Tuning a minibinder against a Takifugu lectin domain

The target is a bulb-type lectin domain-containing protein from Takifugu, possibly a single domain of it: MSVTVLENGSELKRGDSVLSKNSKWIALFQHDGNFVVYRTEPVWASDTHGMDPTRLCMQEDCNLVMYNDEEKPRWHTNTSKGGRNTCVLSLTDEGKLVLKKDGQQLWNSDRDHGMK

The starting design is a 67-residue helical minibinder: SDEARAERMGARFKKLTGPAAEQSRKQYELLLRIYKNPRLSPAKKADFLLTMADVERELRGFERAAQ

Predicted structure:
Amino acid sequence: MSVTVLENGSELKRGDSVLSKNSKWIALFQHDGNFVVYRTEPVWASDTHGMDPTRLCMQEDCNLVMYNDEEKPRWHTNTSKGGRNTCVLSLTDEGKLVLKKDGQQLWNSDRDHGMK
Amino acid sequence: SDEARAERMGARFKKLTGPAAEQSRKQYELLLRIYKNPRLSPAKKADFLLTMADVERELRGFERAAQ
């Protein structure tokens, strides 16, 4: 399964992906638990391979979080916000993951790796 | 070989048209392009084959619906 935008309240499972609009880049939540941006070679990774996450959740609080089957967090962007939120994760046509709240960038893969 | 089979499936799925299959077809094309990279490790190739098999099942479903 693939999407072009991952909205808050939605999740990726292992094997799911986010595609850029120009279809030249893919962010793949791999079966080994890693989340990796590719064009032909990896250009960014969460480095969660060999860990046990099964869900990558774009949460209502704007945090992007990996959970295992026991609901234990394994990785996150540390982007939690209070109040009402409209948050999306997308992959730009330049191969950059971007998390936005109400149209403003909170996090991007060029500047941040996320936290385990 | 796994690569030759994946290429045959890719060529087959390029014949699928229409909006319902478009996202899955684009996903398969990207996965196949990356899979064919000679620098991709054997472990990563195995992971890609699992994902490609899942997308192949989606695309075969679209083929059946189009018959």

The site on the target includes strand residues such as Ser17, Leu19, Ile26, Leu28 and Tyr38, bordered by the N-terminus and by loops carrying Ser23, Lys24, His31, Asp32, Thr40 and Glu41. The binder meets it with helix 2, helix 3 and the loop between them.

All structures and binding outcomes here are computed, and none are measured. Each round makes one replacement in the working design, the best binder so far, and is judged against it.

Round 1. Gln27, in binder helix 2, hydrogen bonds to the target's Met1 backbone and Ser17 and rests against Ser2 and Leu19. How does affinity change with p.Gln27Glu?

Prediction: It falls. Glutamate bonds to the target's Ser2 and Ser17 but loses Met1, possibly because it lacks glutamine's hydrogen bond donor.

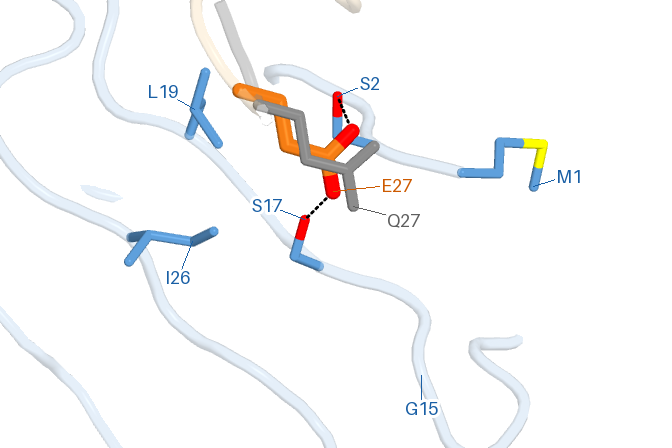
The p.Gln27Glu replacement near target Met1, Ser2 and Ser17, with the old side chain gray, the new one orange and target residues blue. In every panel, a dashed line is a polar contact in that particular model; some don't hold up in repeat predictions, and the text doesn't count them.

Round 2. Arg39, in the binder's loop, forms a salt bridge with the target's Glu41. Is the p.Arg39Asn variant worse at binding than the working design?

Prediction: Yes, worse. Short, neutral asparagine makes no lasting contact with the target, so the lost charge pair is the likely cost.

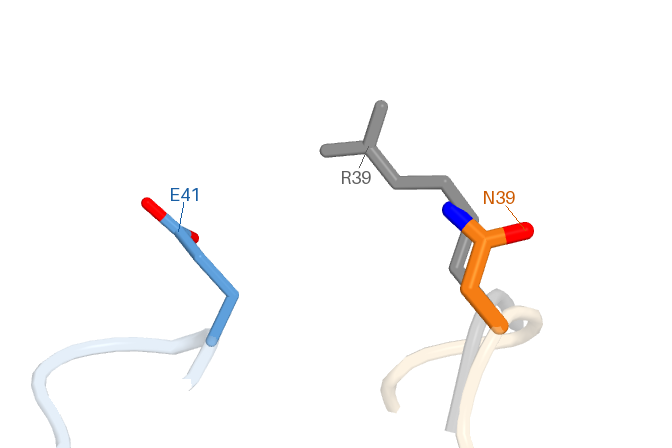
The p.Arg39Asn replacement with target Glu41.

Round 3. Asp54, in binder helix 3, only grazes the target's His31. Suppose p.Asp54Glu were present: would this be a poorer binder?

Prediction: No, a better one. Glutamate hydrogen bonds to that histidine, probably because its extra methylene brings the same charge within reach. The working design takes on Glu54.

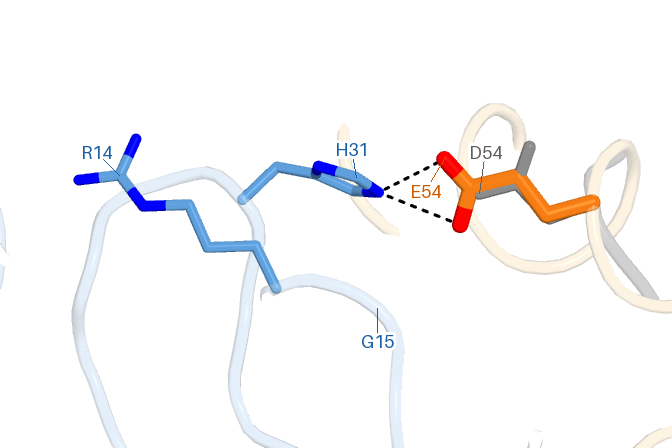
The p.Asp54Glu replacement with target Arg14, Gly15 and His31.

Round 4. The binder's Gln27 still bonds to the target's Met1 backbone and Ser17. Does the design bind worse after p.Gln27Met?

Prediction: Yes, much worse. Methionine lies against the target's Ser2 and Leu19 but makes neither bond. Elsewhere, binder Ile34 gains contact with target Thr40, while binder Gln23 loses its bond to target Ser2, and binder Asn37 and Arg39 both release target Glu41. Packing alone seems unable to replace the amide.

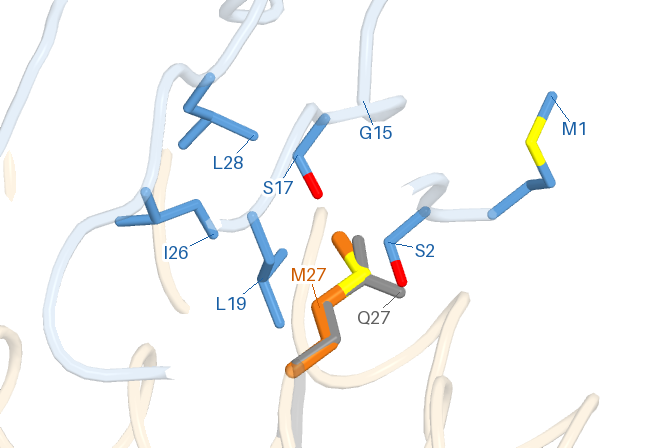
The p.Gln27Met replacement with target Met1, Ser2, Ser17 and Leu19.

Round 5. Glu3, in binder helix 1, has no lasting contact with the target. Can you order p.Glu3Val without worrying about losing binding?

Prediction: Yes, binding should improve. Valine also stays clear of the target, and binder Gln27 stops resting on target Leu19, so the contacts do not explain the gain. Val3 is carried forward.

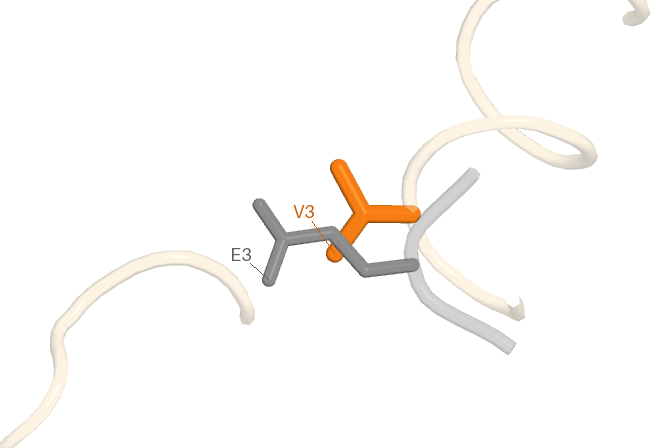
The p.Glu3Val replacement, with no target residue near enough to draw.

Round 6. Lys44, in binder helix 3, begins with a hydrogen bond to the target's Tyr38 but only brushes it in the working design. What does p.Lys44Leu do to affinity?

Prediction: It rises. Leucine lightly touches the target's Gln30, Asp32 and Tyr38. A nonpolar group may sit more comfortably by the aromatic ring, though such faint contacts are thin evidence. Leu44 joins the working design.

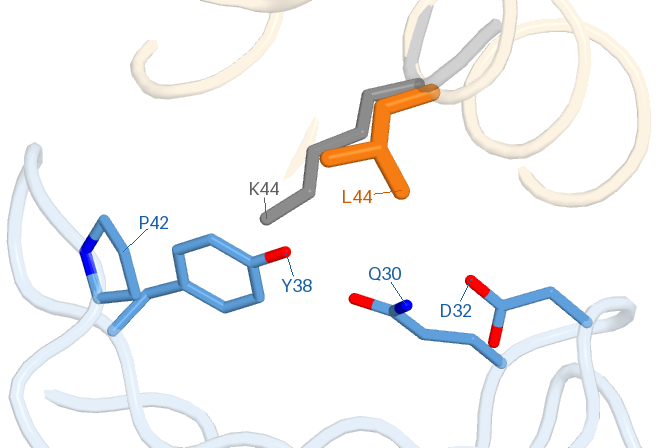
The p.Lys44Leu replacement with target Gln30, Asp32, Tyr38 and Pro42.

Round 7. Arg33, in binder helix 2, hydrogen bonds to the backbone of target Lys24 and lies near the like charge of the target's Arg39. Is the p.Arg33Ser variant a weaker binder?

Prediction: Yes, weaker. Serine loses the bond and only skims the target's Arg39. Binder Asn37 also stops packing against target Thr40, while binder Gln27 regains target Leu19. The backbone bond apparently outweighs any charge repulsion.

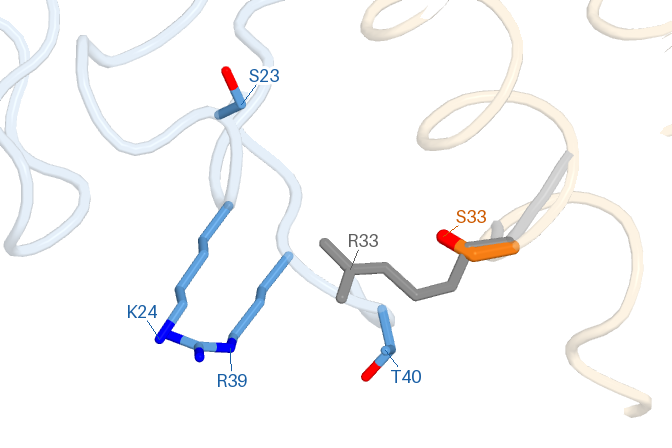
The p.Arg33Ser replacement with target Lys24, Arg39 and Thr40.

Round 8. Lys26, in binder helix 2, leans on the target's Ser23. If p.Lys26Arg were present, would binding suffer?

Prediction: No, it stays about as good as before. Arginine grazes the target's Leu19 and Ser23, and binder Gln23 adds a backbone hydrogen bond with target Ser2. One flexible, positive side chain seems to serve as well as another. The working design keeps Lys26.

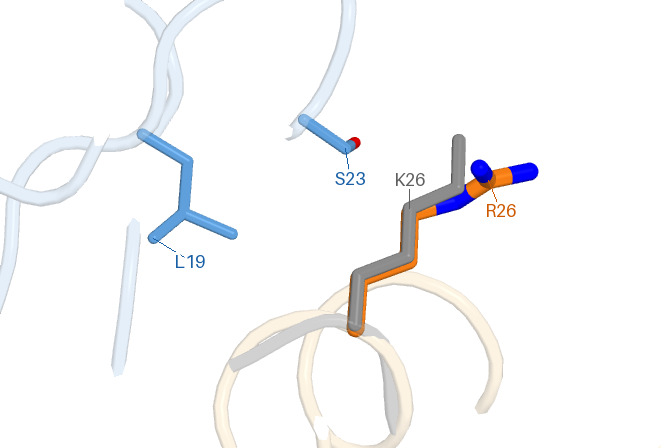
The p.Lys26Arg replacement with target Leu19 and Ser23.

Round 9. Asn37, in the binder's loop, packs against target Thr40 and hydrogen bonds to its backbone and to Glu41. Is the design a worse binder after p.Asn37Thr?

Prediction: Yes, far worse. Threonine keeps the packing but neither bond, and added contacts from binder Gln27 to target Leu19 and binder Arg33 to target Thr40 do not compensate. Its hydroxyl probably cannot match the amide's reach and geometry.

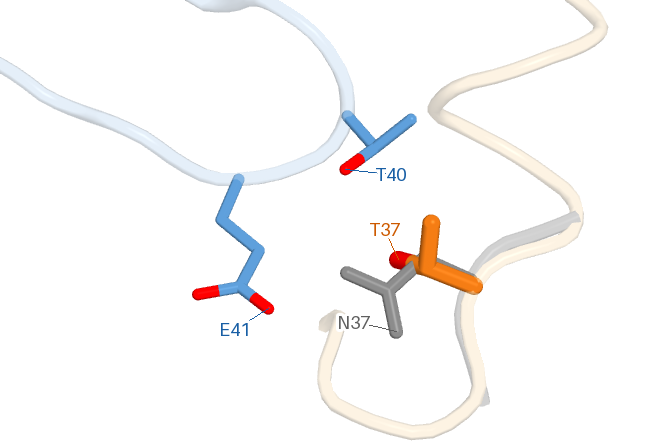
The p.Asn37Thr replacement with target Thr40 and Glu41.

Round 10. Gln23, in binder helix 2, rests on the target's Ser2 and hydrogen bonds to it and to the Val3 backbone. Can you order p.Gln23Arg without fear of losing binding?

Prediction: Yes, binding should hold steady. Arginine bonds to the backbone of target Ser2 and lies against Ser2 and Val3, while binder Gln27 picks up target Leu19. The trade looks even, and Gln23 stays.

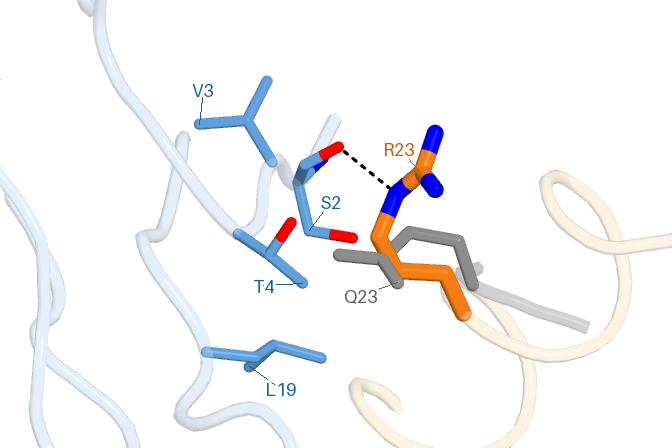
The p.Gln23Arg replacement with target Ser2, Val3 and Thr4.

Round 11. Ile34, in binder helix 2, sits against the target's Tyr38. How does affinity respond to p.Ile34Leu?

Prediction: It falls sharply. The variant cannot be placed reliably on the target, so its contacts are unknown. Leucine has the same size but branches farther from the backbone, which suggests that shape matters here.

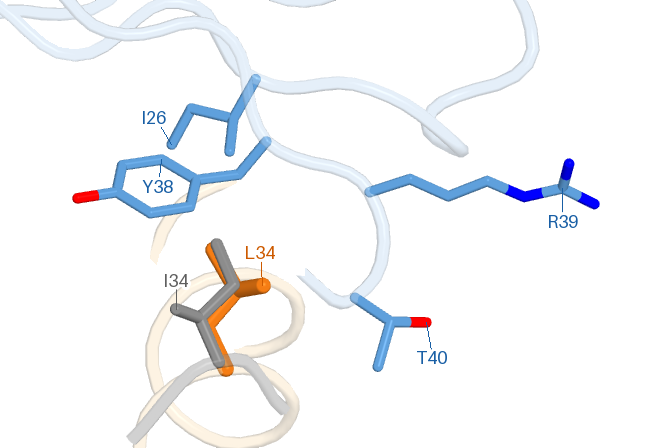
The p.Ile34Leu replacement with target Ile26, Tyr38 and Thr40.

Round 12. Leu30, in binder helix 2, nestles among the target's Leu19, Ser23, Lys24 and Ile26. Is the p.Leu30Ser variant worse at binding than the working design?

Prediction: Yes, much worse. No trustworthy bound arrangement emerges. Small, polar serine would probably leave this partly hydrophobic patch uncovered.

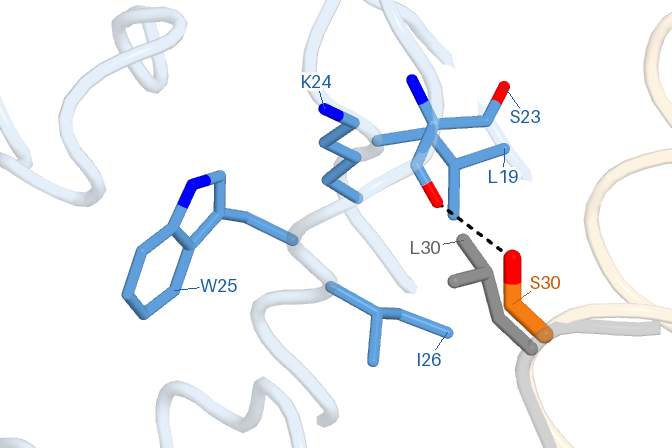
The p.Leu30Ser replacement with target Leu19, Ser23, Lys24 and Ile26.

Round 13. The binder's Lys26 still leans on the target's Ser23. Suppose it carried p.Lys26Tyr: would it become a poorer binder?

Prediction: Yes, a poorer one. Tyrosine touches the same serine, so the contacts leave the drop unexplained. Since arginine is tolerated, positive charge or flexibility may matter.

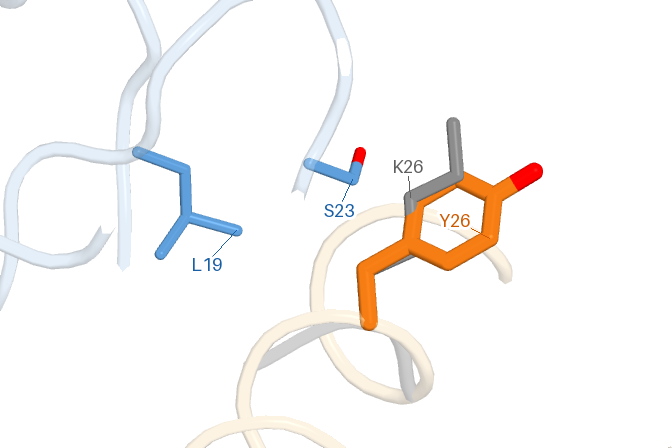
The p.Lys26Tyr replacement with target Leu19 and Ser23.

Round 14. Binder Leu30 covers the patch formed by target Leu19, Ser23, Lys24 and Ile26. Does the design bind worse after p.Leu30Trp?

Prediction: Yes, far worse. The model gives no dependable placement on the target. Tryptophan is hydrophobic, but its rings are probably too bulky for the space.

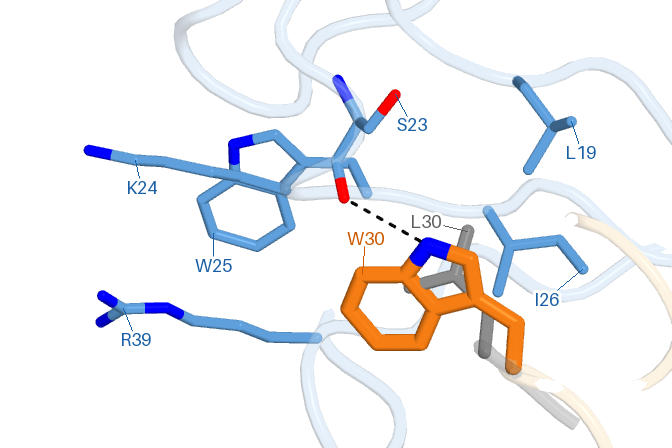
The p.Leu30Trp replacement with target Leu19, Lys24, Trp25 and Ile26.

Round 15. Asp47, in binder helix 3, packs against the target's Gln30 and His31 and hydrogen bonds to the backbone of His31 and Asp32, close to the latter's negative charge. Can you order p.Asp47Glu without risking binding?

Prediction: No, binding likely drops steeply. Glutamate keeps the packing and the His31 backbone bond and adds a bond to that side chain, but it loses the Asp32 backbone while staying near the like charge. Binder Leu31 leaves target Leu28, and binder Asn37 loses its packing on target Thr40 and its bond to Glu41, although binder Gln27 regains target Leu19. The extra length plausibly shifts the whole interface.

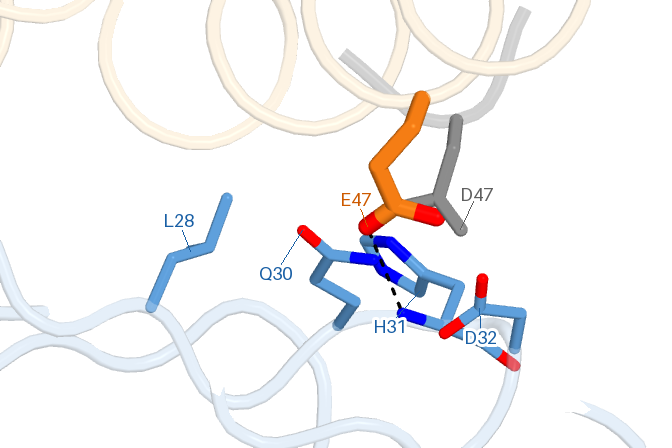
The p.Asp47Glu replacement with target Gln30, His31 and Asp32.

Round 16. Binder Leu30 remains in contact with target Leu19, Ser23, Lys24 and Ile26. What change in affinity follows p.Leu30Ala?

Prediction: It falls a long way, and the bound position is too uncertain to read. Alanine is nonpolar and favors helices, so missing bulk is the likely problem. Together with serine and tryptophan, it points to a need for a medium-sized hydrophobic side chain.

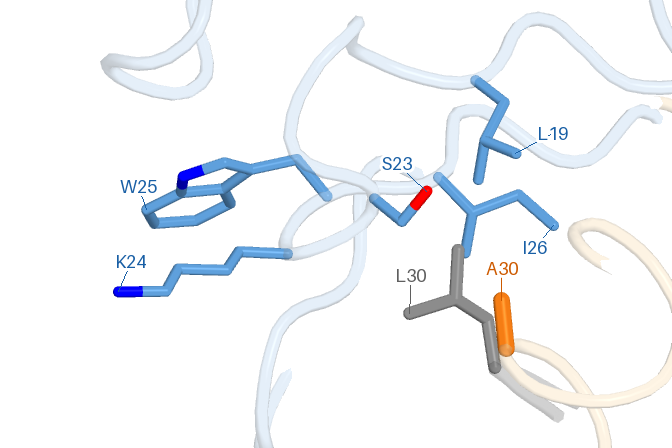
The p.Leu30Ala replacement with target Leu19, Ser23, Lys24 and Ile26.

Round 17. Leu50, in binder helix 3, lies against the target's His31. Is the p.Leu50Ile variant worse than the working design?

Prediction: No, they are comparable. Isoleucine meets the same histidine, so this contact seems indifferent to branching. Leu50 is retained.

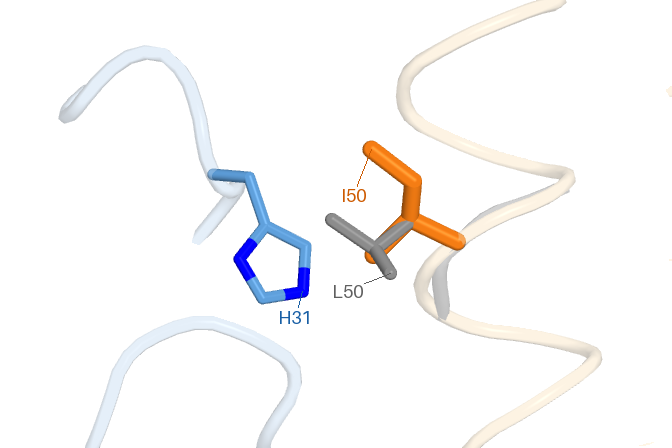
The p.Leu50Ile replacement with target His31.

Round 18. Suppose binder Leu50, still against target His31, were shortened by p.Leu50Val. Would the design bind more poorly?

Prediction: No, about as well as before. Valine still reaches the histidine, suggesting that a modest nonpolar surface is enough. The working design is unchanged.

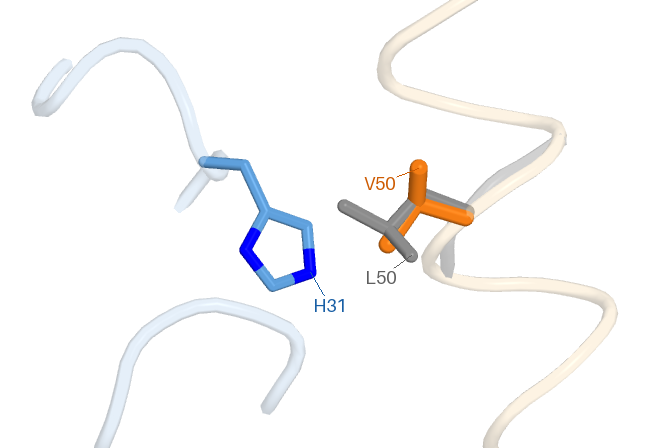
The p.Leu50Val replacement with target His31.

Round 19. Binder Gln27 rests on the target's Ser2 and bonds to the Met1 backbone and Ser17. Is the design a worse binder after p.Gln27Trp?

Prediction: Yes, much worse. No reliable complex is obtained. The large ring probably crowds the site and, like glutamate and methionine, cannot reproduce glutamine's bonds.

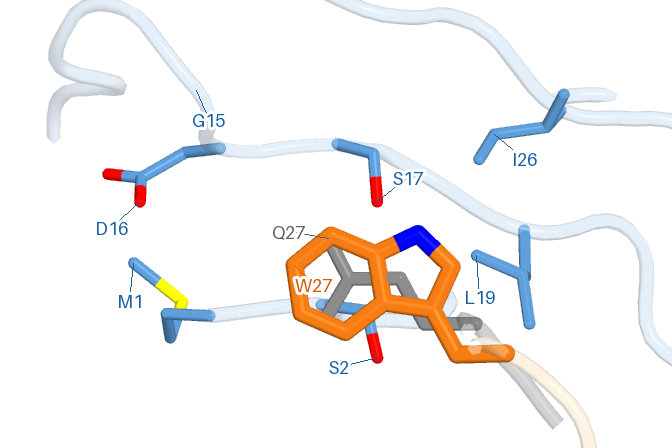
The p.Gln27Trp replacement with target Met1, Ser2, Ser17 and Leu19.

The best design overall carries p.Glu3Val, p.Lys44Leu and p.Asp54Glu. It is predicted to bind far better than the starting design, with a confidently modelled interface.

Its sequence is: SDVARAERMGARFKKLTGPAAEQSRKQYELLLRIYKNPRLSPALKADFLLTMAEVERELRGFERAAQ

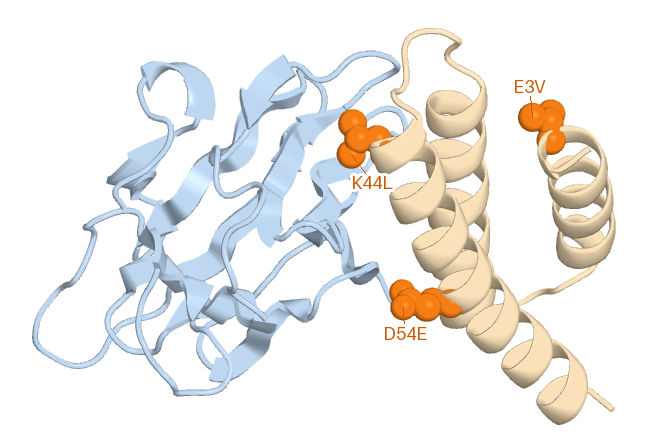
The final complex, with the target pale blue, the binder pale orange and the side chains that differ from the start as orange spheres.

For this target, the predictions favor closely fitted hydrophobic side chains in binder helix 2: Leu30 over the target's Leu19 and Ile26, and Ile34 against its Tyr38. They disfavor much smaller or larger residues at 30, and even leucine at 34. Binder Leu31 and Phe48 add packing around target Leu28, though neither is tested by replacement.

Around that core, the predictions favor polar groups of the right length, often bonded to the target's backbone. Binder Gln27 holds target Met1 and Ser17, binder Arg33 reaches target Lys24, and binder Asn37 and Arg39 engage the target's Thr40 and Glu41 loop. Near target His31, the binder does best with a short aspartate at 47 and a longer glutamate at 54, so the same lengthening can help or harm depending on the gap. Replacements that give up these bonds are the ones to avoid.

Elsewhere in the binder, the predictions accept glutamine or arginine at 23, lysine or arginine but not tyrosine at 26, and leucine, isoleucine or valine at 50. They also favor leucine at 44 and valine at 3, for reasons the contacts leave unclear.